# Substitutions in a minibinder for the ribonuclease P protein

The starting design was an 87-residue minibinder modelled against the protein component of ribonuclease P from Actinomycetota. Every structure and binding outcome here was computed, and none was measured.

Target sequence: MPDTRRRKRGRLSRSAEFERAYRQGRSHSNRHLVVYAFARGTGEEPRLGVSVSRKVGGAVDRNRVKRLLREAYAAEVELVPAGHDVVVVARPSARELAEREGLQGVRAALRELLEKAGSR

Starting design: QGIFSKKIVKLLRKLKRAFKDVENNGATKKTRKKAMKIFEQILKELKKQGTPSAIGLFAMLLFLKKLFEKNPDAEIDFDVDEEEAEQ

The design sat on the target in two ways. Its third helix laid hydrophobic side chains, including Ile55, Phe58, Ala59, Met60 and Phe63, across a surface formed by target Phe18, Tyr22, Tyr36, Phe38 and Val87. Its strand ran alongside a target strand, with binder Glu75, Asp77 and Asp79 making backbone hydrogen bonds to Val52, Val50 and Leu48. The same acidic residues formed salt bridges with target Arg62, Lys66 and Arg70.

Each mutant was made from the best design so far, the incumbent, and compared with it. Substitutions always refer to the binder.

## 1. Phe58 to Tyr, Phe63 to Tyr and Leu64 to Val

Following these three substitutions in helix 3, the target was predicted to be bound worse than by the starting design, which remained the incumbent. Tyr58 still lay against target Phe18. Tyr63 kept target Tyr36, Phe38 and Val87 but lost Tyr22, and the shorter Val64 only grazed Val87. Added hydroxyls and reduced bulk may both have suited this hydrophobic surface poorly, but their effects could not be separated.

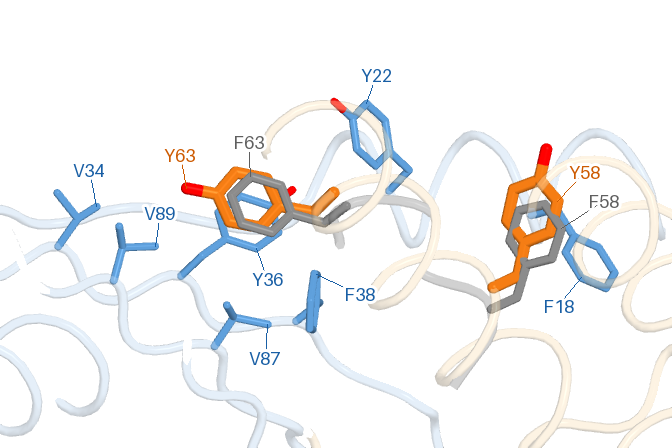
Phe63 to Tyr and Phe58 to Tyr near target Phe18, Tyr22, Tyr36, Phe38 and Val87, with old side chains gray, new ones orange and target residues blue. Here and below, any dashes link polar atoms that lie close in one sampled model; the text counts only contacts that most of the models share.

## 2. Leu46 to Met, Leu67 to Ile and Phe78 to Trp

The predicted effect of these substitutions on binding was negative, and they were dropped. Met46 in helix 2 and Trp78 in the strand stayed as marginal to the interface as their predecessors, while Ile67 in helix 3 settled against target Ser51. Elsewhere, some contacts formed, but binder Ser53 lost its hydrogen bond to target Glu44 and binder Met60 left target Arg47. This mixed exchange pointed to no single cause.

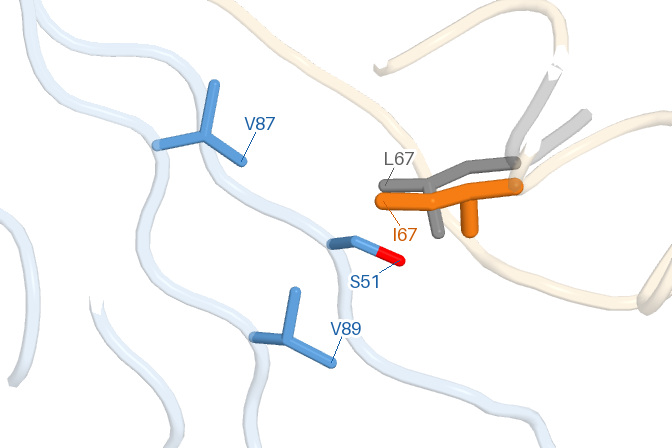
Leu67 to Ile beside target Ser51, Val87 and Val89.

## 3. Gly56 to Gln, Phe58 to Met and Asp73 to Gln

After these substitutions, the predicted affinity was far lower, and the mutant was discarded. It could not be placed reliably on the target. In helix 3, Gly56 had sat close to target Arg40, Arg47 and Asp85, and Phe58 had covered target Phe18. Loop residue Asp73 had contacted target Arg54. Glutamine may have crowded a spot with room only for glycine, though losing the aromatic ring or the charge could also have mattered.

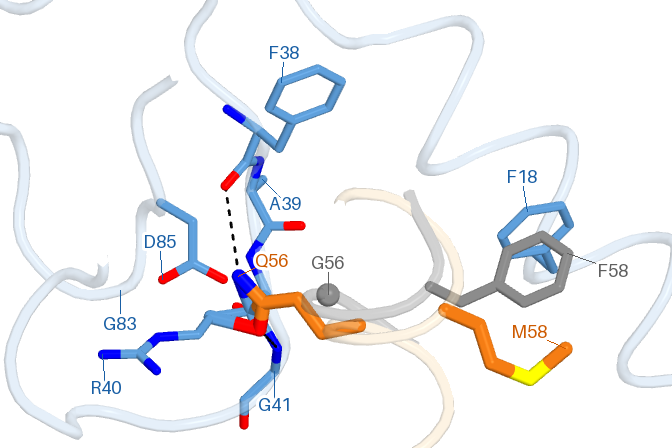
Gly56 to Gln and Phe58 to Met near target Phe18, Phe38, Arg40 and Asp85.

## 4. Phe63 to Leu

Following Phe63 to Leu, the target was predicted to be bound better, and this mutant became the incumbent. Leucine kept the contacts with target Tyr36, Phe38 and Val87 and gave up Tyr22. One helical turn along, binder Leu67 came to rest on target Val89. A smaller side chain that was still hydrophobic may have let helix 3 sit more snugly on the target's sheet.

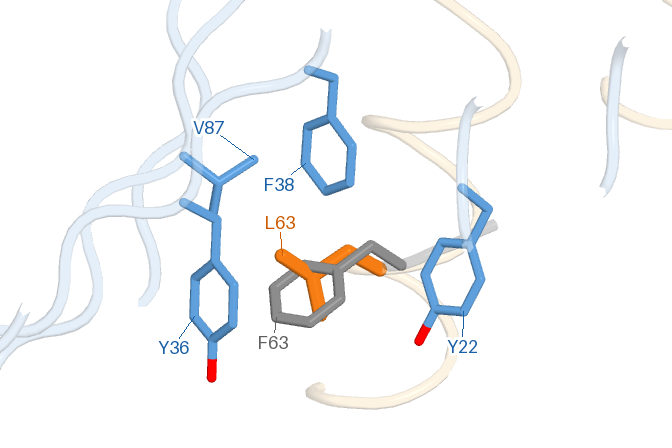
Phe63 to Leu among target Tyr22, Tyr36, Phe38 and Val87.

## 5. Asn71 to Asp, Ala74 to Thr and Asp77 to Glu

The computed effect of these substitutions on binding was positive, and all three were carried forward. Loop residue Asp71 turned a simple contact with target Ser53 into a hydrogen bond. In the strand, where alanine had made little contact, Thr74 hydrogen-bonded to target Ser51 and the backbone of Val52. The longer Glu77 kept its backbone pairing and its salt bridge to target Arg70, and also reached target Lys66. Each suited this polar, basic edge, but this mutant alone could not apportion the gain.

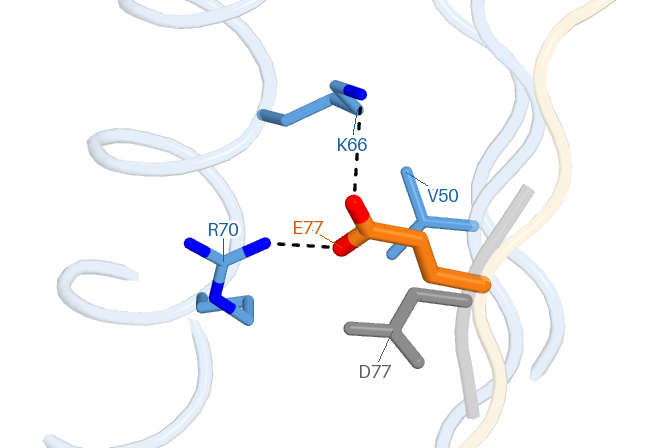
Asp77 to Glu beside target Val50, Lys66 and Arg70.

## 6. Leu67 to Ser

After Leu67 to Ser, the modelled affinity was far lower, so leucine stayed. Serine lost the contact with target Val89 and only brushed Ser51. Binder Thr74 also lost its hydrogen bonds to target Ser51 and Val52. Hydrophobic bulk at this end of helix 3 probably both covered the target's sheet and steadied the binder's nearby strand.

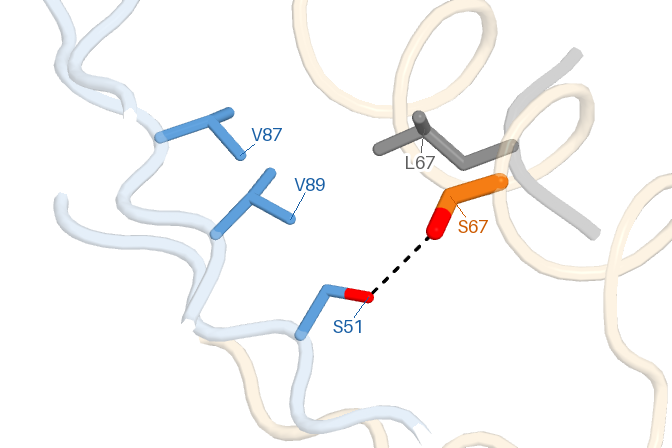
Leu67 to Ser near target Ser51, Val87 and Val89.

## 7. Glu77 to Asp

Following this return to aspartate, the target was expected to be bound worse than by the incumbent, and Glu77 was kept. Asp77 held on to target Val50 and Arg70 but no longer formed a salt bridge with target Lys66. Binder Leu67 also slipped off target Val89. The reversal suggested that glutamate's extra methylene, which let it reach both basic residues, had contributed to the gain in mutant 5.

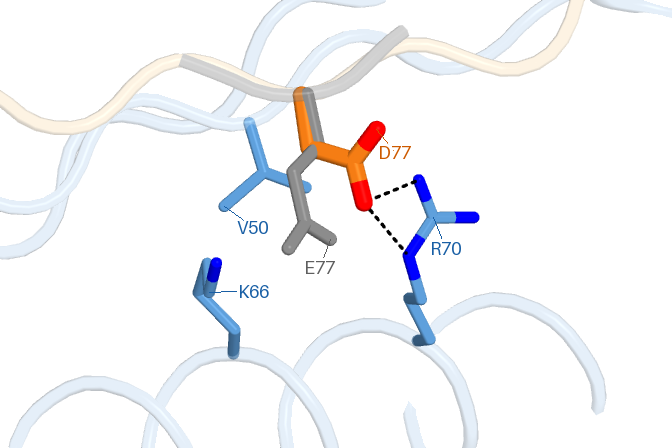
Glu77 to Asp beside target Val50, Lys66 and Arg70.

## 8. Glu75 to Asp

The predicted effect of Glu75 to Asp on binding was positive, making this mutant the incumbent. The shorter strand residue kept the backbone pairing with target Val52 and the salt bridges to Arg62 and Lys66, and now also lay against that lysine. Binder Asp73 and Thr74 gained hydrogen bonds to the backbone of target Arg54 and Ser53, respectively, and binder Leu63 reached target Tyr22. With its charged partners already within reach, a shorter acid seemed to let the strand draw closer.

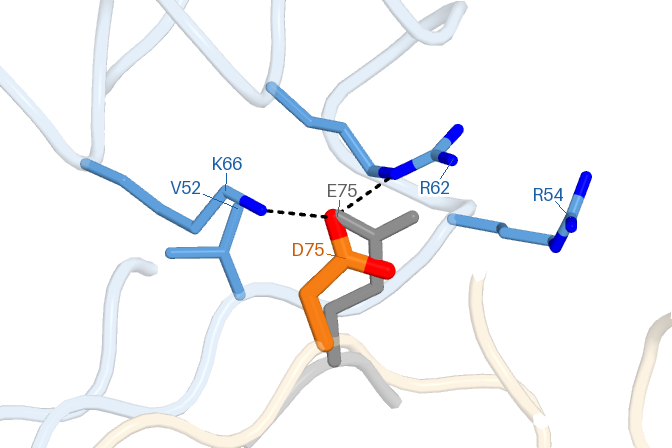
Glu75 to Asp among target Val52, Arg54, Arg62 and Lys66.

## 9. Asp79 to Glu

After Asp79 to Glu, the predicted affinity was about the same, and the incumbent stood. Glu79 kept the backbone hydrogen bond to target Leu48 but lost the salt bridge to Arg70. That bridge appeared dispensable, perhaps because binder Glu77 also engaged the arginine.

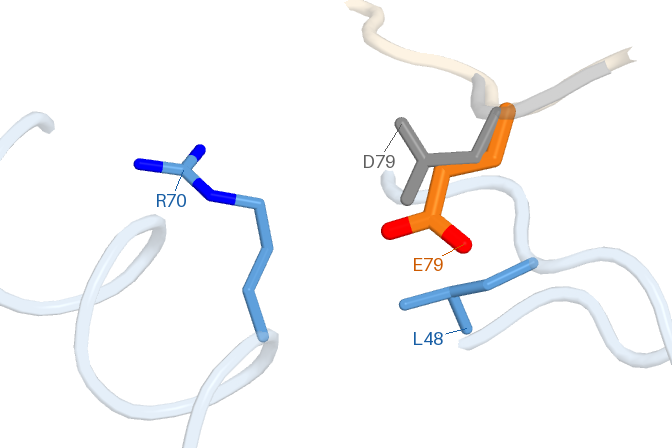
Asp79 to Glu beside target Leu48 and Arg70.

## 10. Ser53 to Trp, Ile76 to Tyr and Val80 to Glu

Following these substitutions, the target was predicted to be bound far worse, and none was kept. No dependable arrangement of the complex emerged. Binder Ser53, early in helix 3, and loop residue Val80 had both contacted target Arg47, while Ile76 in the strand had lightly touched target Val50 and Ser51. The large rings may not have fitted, or the new charge may have disrupted packing, but the cause stayed unresolved.

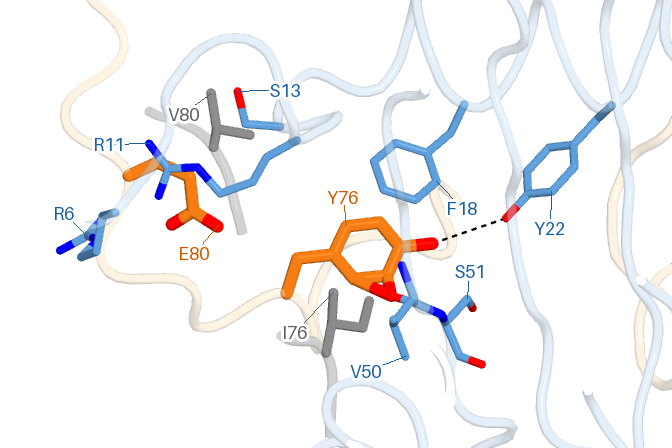
Ile76 to Tyr and Val80 to Glu, shown with target Arg6, Arg11, Phe18, Val50 and Ser51.

## 11. Phe58 to Tyr, Leu62 to Val and Phe78 to Trp

The modelled effect of these substitutions on binding was negative, leaving the incumbent in place. Tyr58 stayed on target Phe18 and added a hydrogen bond to Glu19, while Trp78 remained peripheral. Val62 still met target Tyr22, but binder Leu63 no longer did. Valine is smaller than leucine and less suited to a helix, which may have loosened helix 3. However, Tyr58 and Trp78 had each appeared in an earlier unfavorable mutant and were also suspects.

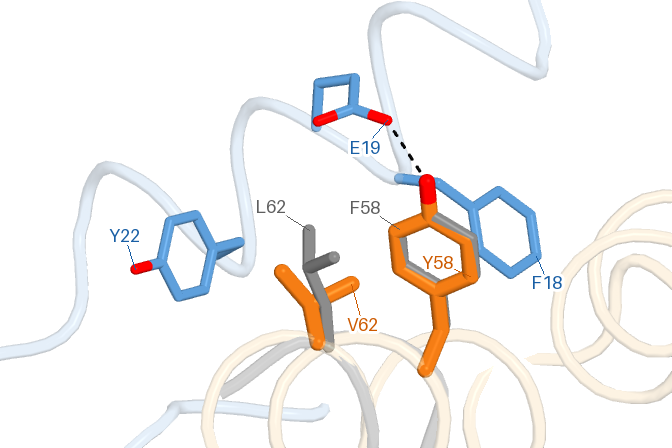
Phe58 to Tyr and Leu62 to Val near target Phe18, Glu19 and Tyr22.

## 12. Glu40 to Lys

After Glu40 to Lys, the computed affinity was essentially unchanged, and the substitution was not adopted. Neither side chain at this helix 2 position made lasting contact with the target, which probably explained why reversing the charge mattered so little.

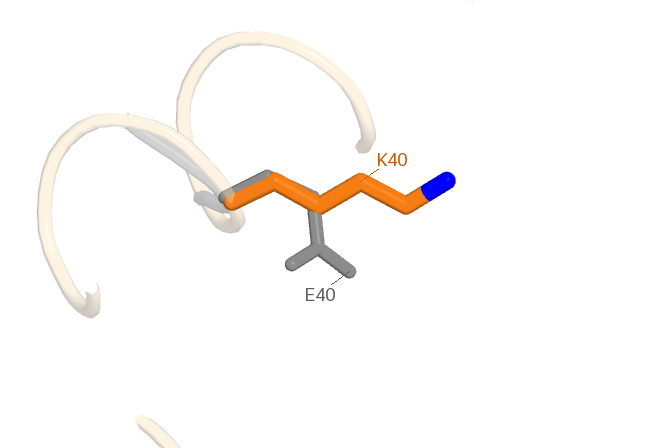
Glu40 to Lys, with no target residue close enough to be drawn.

## 13. Leu67 to Ile

Following Leu67 to Ile, the target was predicted to be bound about as well as by the incumbent, which was retained. Isoleucine only skimmed target Ser51, Val87 and Val89, whereas leucine had rested on Val89. Set beside the serine mutant, this suggested that hydrophobic bulk mattered more than that particular contact. It also made Ile67 a less likely cause of the outcome in mutant 2, although the background differed.

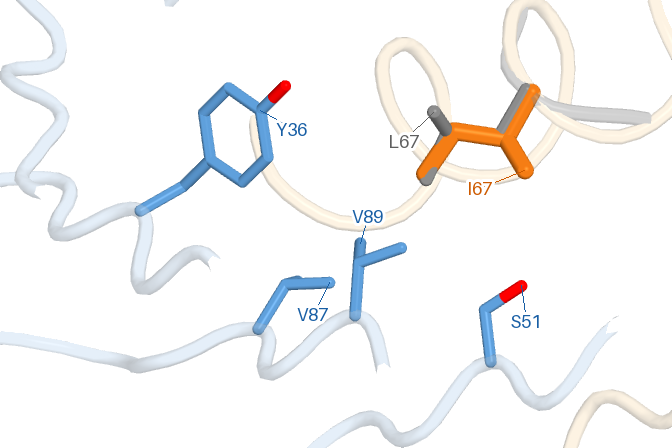
Leu67 to Ile near target Tyr36, Ser51, Val87 and Val89.

## 14. Gly50 to Gln

The expected effect of Gly50 to Gln on binding was neutral, so glycine stayed. In the loop before helix 3, glycine had made only faint contact with target Arg14 and Phe18. Glutamine leaned on Arg14, but this contact at the rim apparently added little.

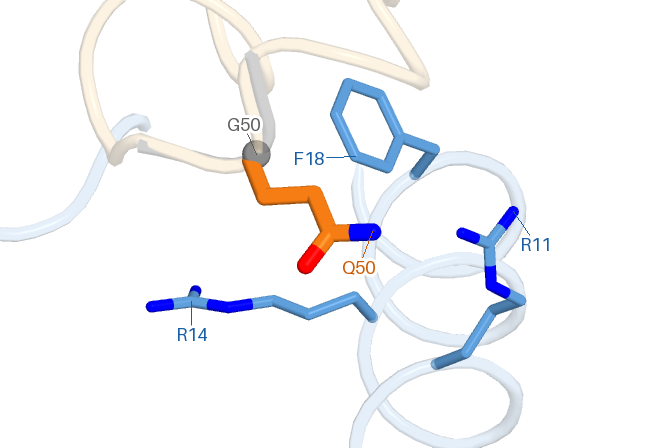
Gly50 to Gln near target Arg11, Arg14 and Phe18.

## 15. Ala59 to Ser

After Ala59 to Ser, the predicted affinity was about the same, and alanine was kept. In the middle of helix 3, serine still contacted target Tyr22 and Phe38 and hydrogen-bonded to the Tyr22 backbone, but it lost Ala21. Binder Leu63 also left target Tyr22, and binder Asp73 lost a salt bridge to target Arg54. The new hydrogen bond may have roughly offset these losses.

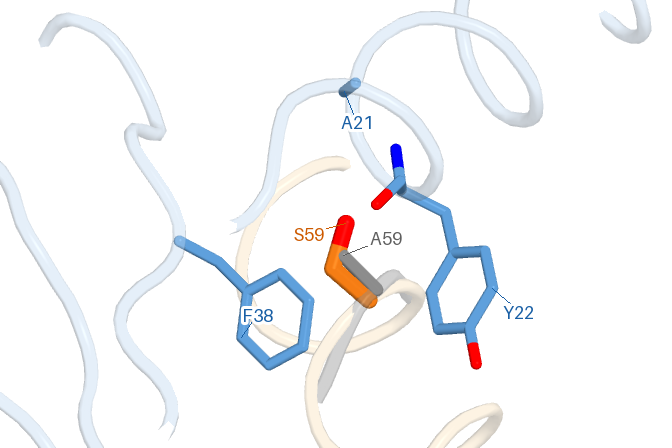
Ala59 to Ser among target Ala21, Tyr22 and Phe38.

## 16. Lys47 to Ala, Asp71 to Glu and Phe78 to Lys

Following these substitutions, the target was predicted to be bound far worse than by the incumbent, and they were dropped. The mutant's position on the target was uncertain. Alanine removed the helix 2 lysine that had engaged target Ser15, Phe18 and Glu19, and Glu71 lengthened the loop residue that had hydrogen-bonded to target Ser53. Lys78 replaced a hydrophobic strand residue with a positive charge near target Arg70. Any of these could have contributed.

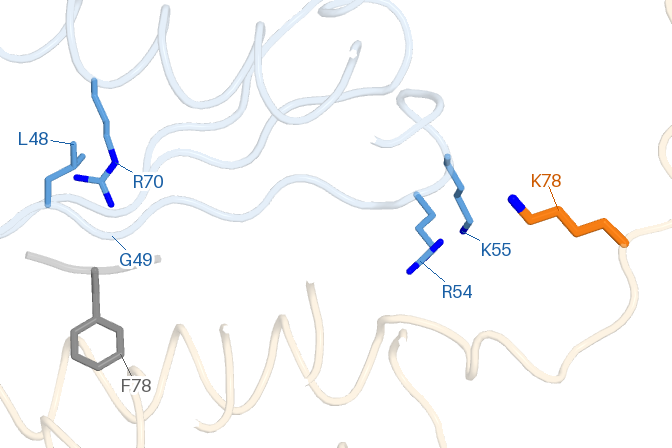
Phe78 to Lys, with the mutant laid onto the incumbent's pose, shown with target Leu48, Gly49, Arg54, Lys55 and Arg70.

## 17. Asp79 to Trp

The computed effect of Asp79 to Trp on binding was neutral, and the incumbent was unchanged. Tryptophan kept the backbone bond to target Leu48 and spread over Leu48, Val50 and Arg70. The salt bridges to that arginine from binder positions 77 and 79 both disappeared, so the new packing may have compensated for the lost charge pairing.

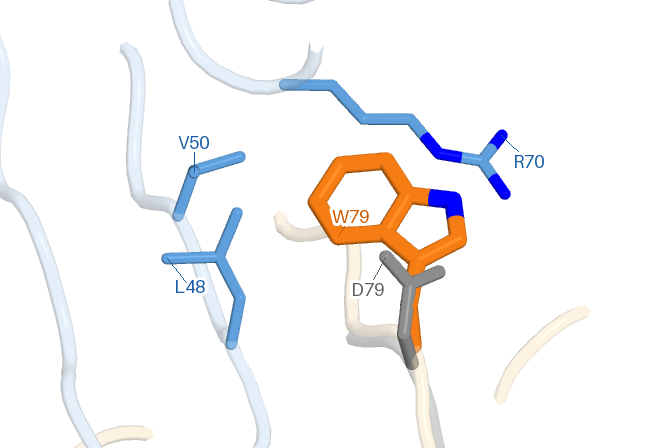
Asp79 to Trp beside target Leu48, Val50 and Arg70.

## The final design

The best design overall was mutant 8, which carried Phe63 to Leu, Asn71 to Asp, Ala74 to Thr, Glu75 to Asp and Asp77 to Glu. It was predicted to bind far better than the starting design, and its interface was modelled with confidence.

Final design: QGIFSKKIVKLLRKLKRAFKDVENNGATKKTRKKAMKIFEQILKELKKQGTPSAIGLFAMLLLLKKLFEKDPDTDIEFDVDEEEAEQ

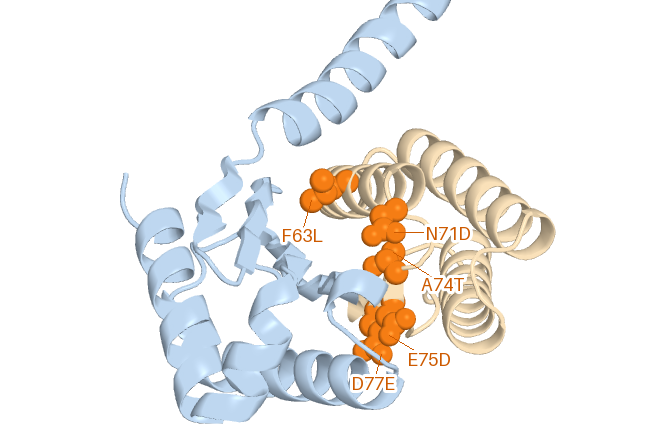
The whole final complex, with the target pale blue, the binder pale orange and side chains that differ from the start as orange spheres.

## What this target wants from a binder

The predictions favored a hydrophobic helix across target Phe18, Tyr22, Tyr36, Phe38, Val87 and Val89, carried by binder positions 55, 58, 59, 60, 62, 63, 64 and 67. Leucine was preferred to phenylalanine at 63. Position 67 needed hydrophobic bulk, with leucine or isoleucine serving, and position 59 accepted either small residue, alanine or serine.

They also favored a strand paired with target Leu48, Val50 and Val52, with acids of the appropriate length facing the basic helix. That meant aspartate at binder position 75 for target Arg62 and Lys66, and glutamate at 77 for target Lys66 and Arg70. Binder Asp71 and Thr74 added hydrogen bonds around target Ser51 to Ser53, though neither was tested alone. Binder position 79 kept its backbone pairing with quite different side chains, and positions 40 and 50 tolerated the changes tried.

The clearest thing to avoid was a small polar residue at binder position 67, followed by a shortened acid at 77. Larger residues at 53, 56 or 76, tyrosine at 58, replacement of Phe78 and loss of Lys47 appeared only in combined mutants predicted to bind worse, so each called for caution without being individually established as harmful.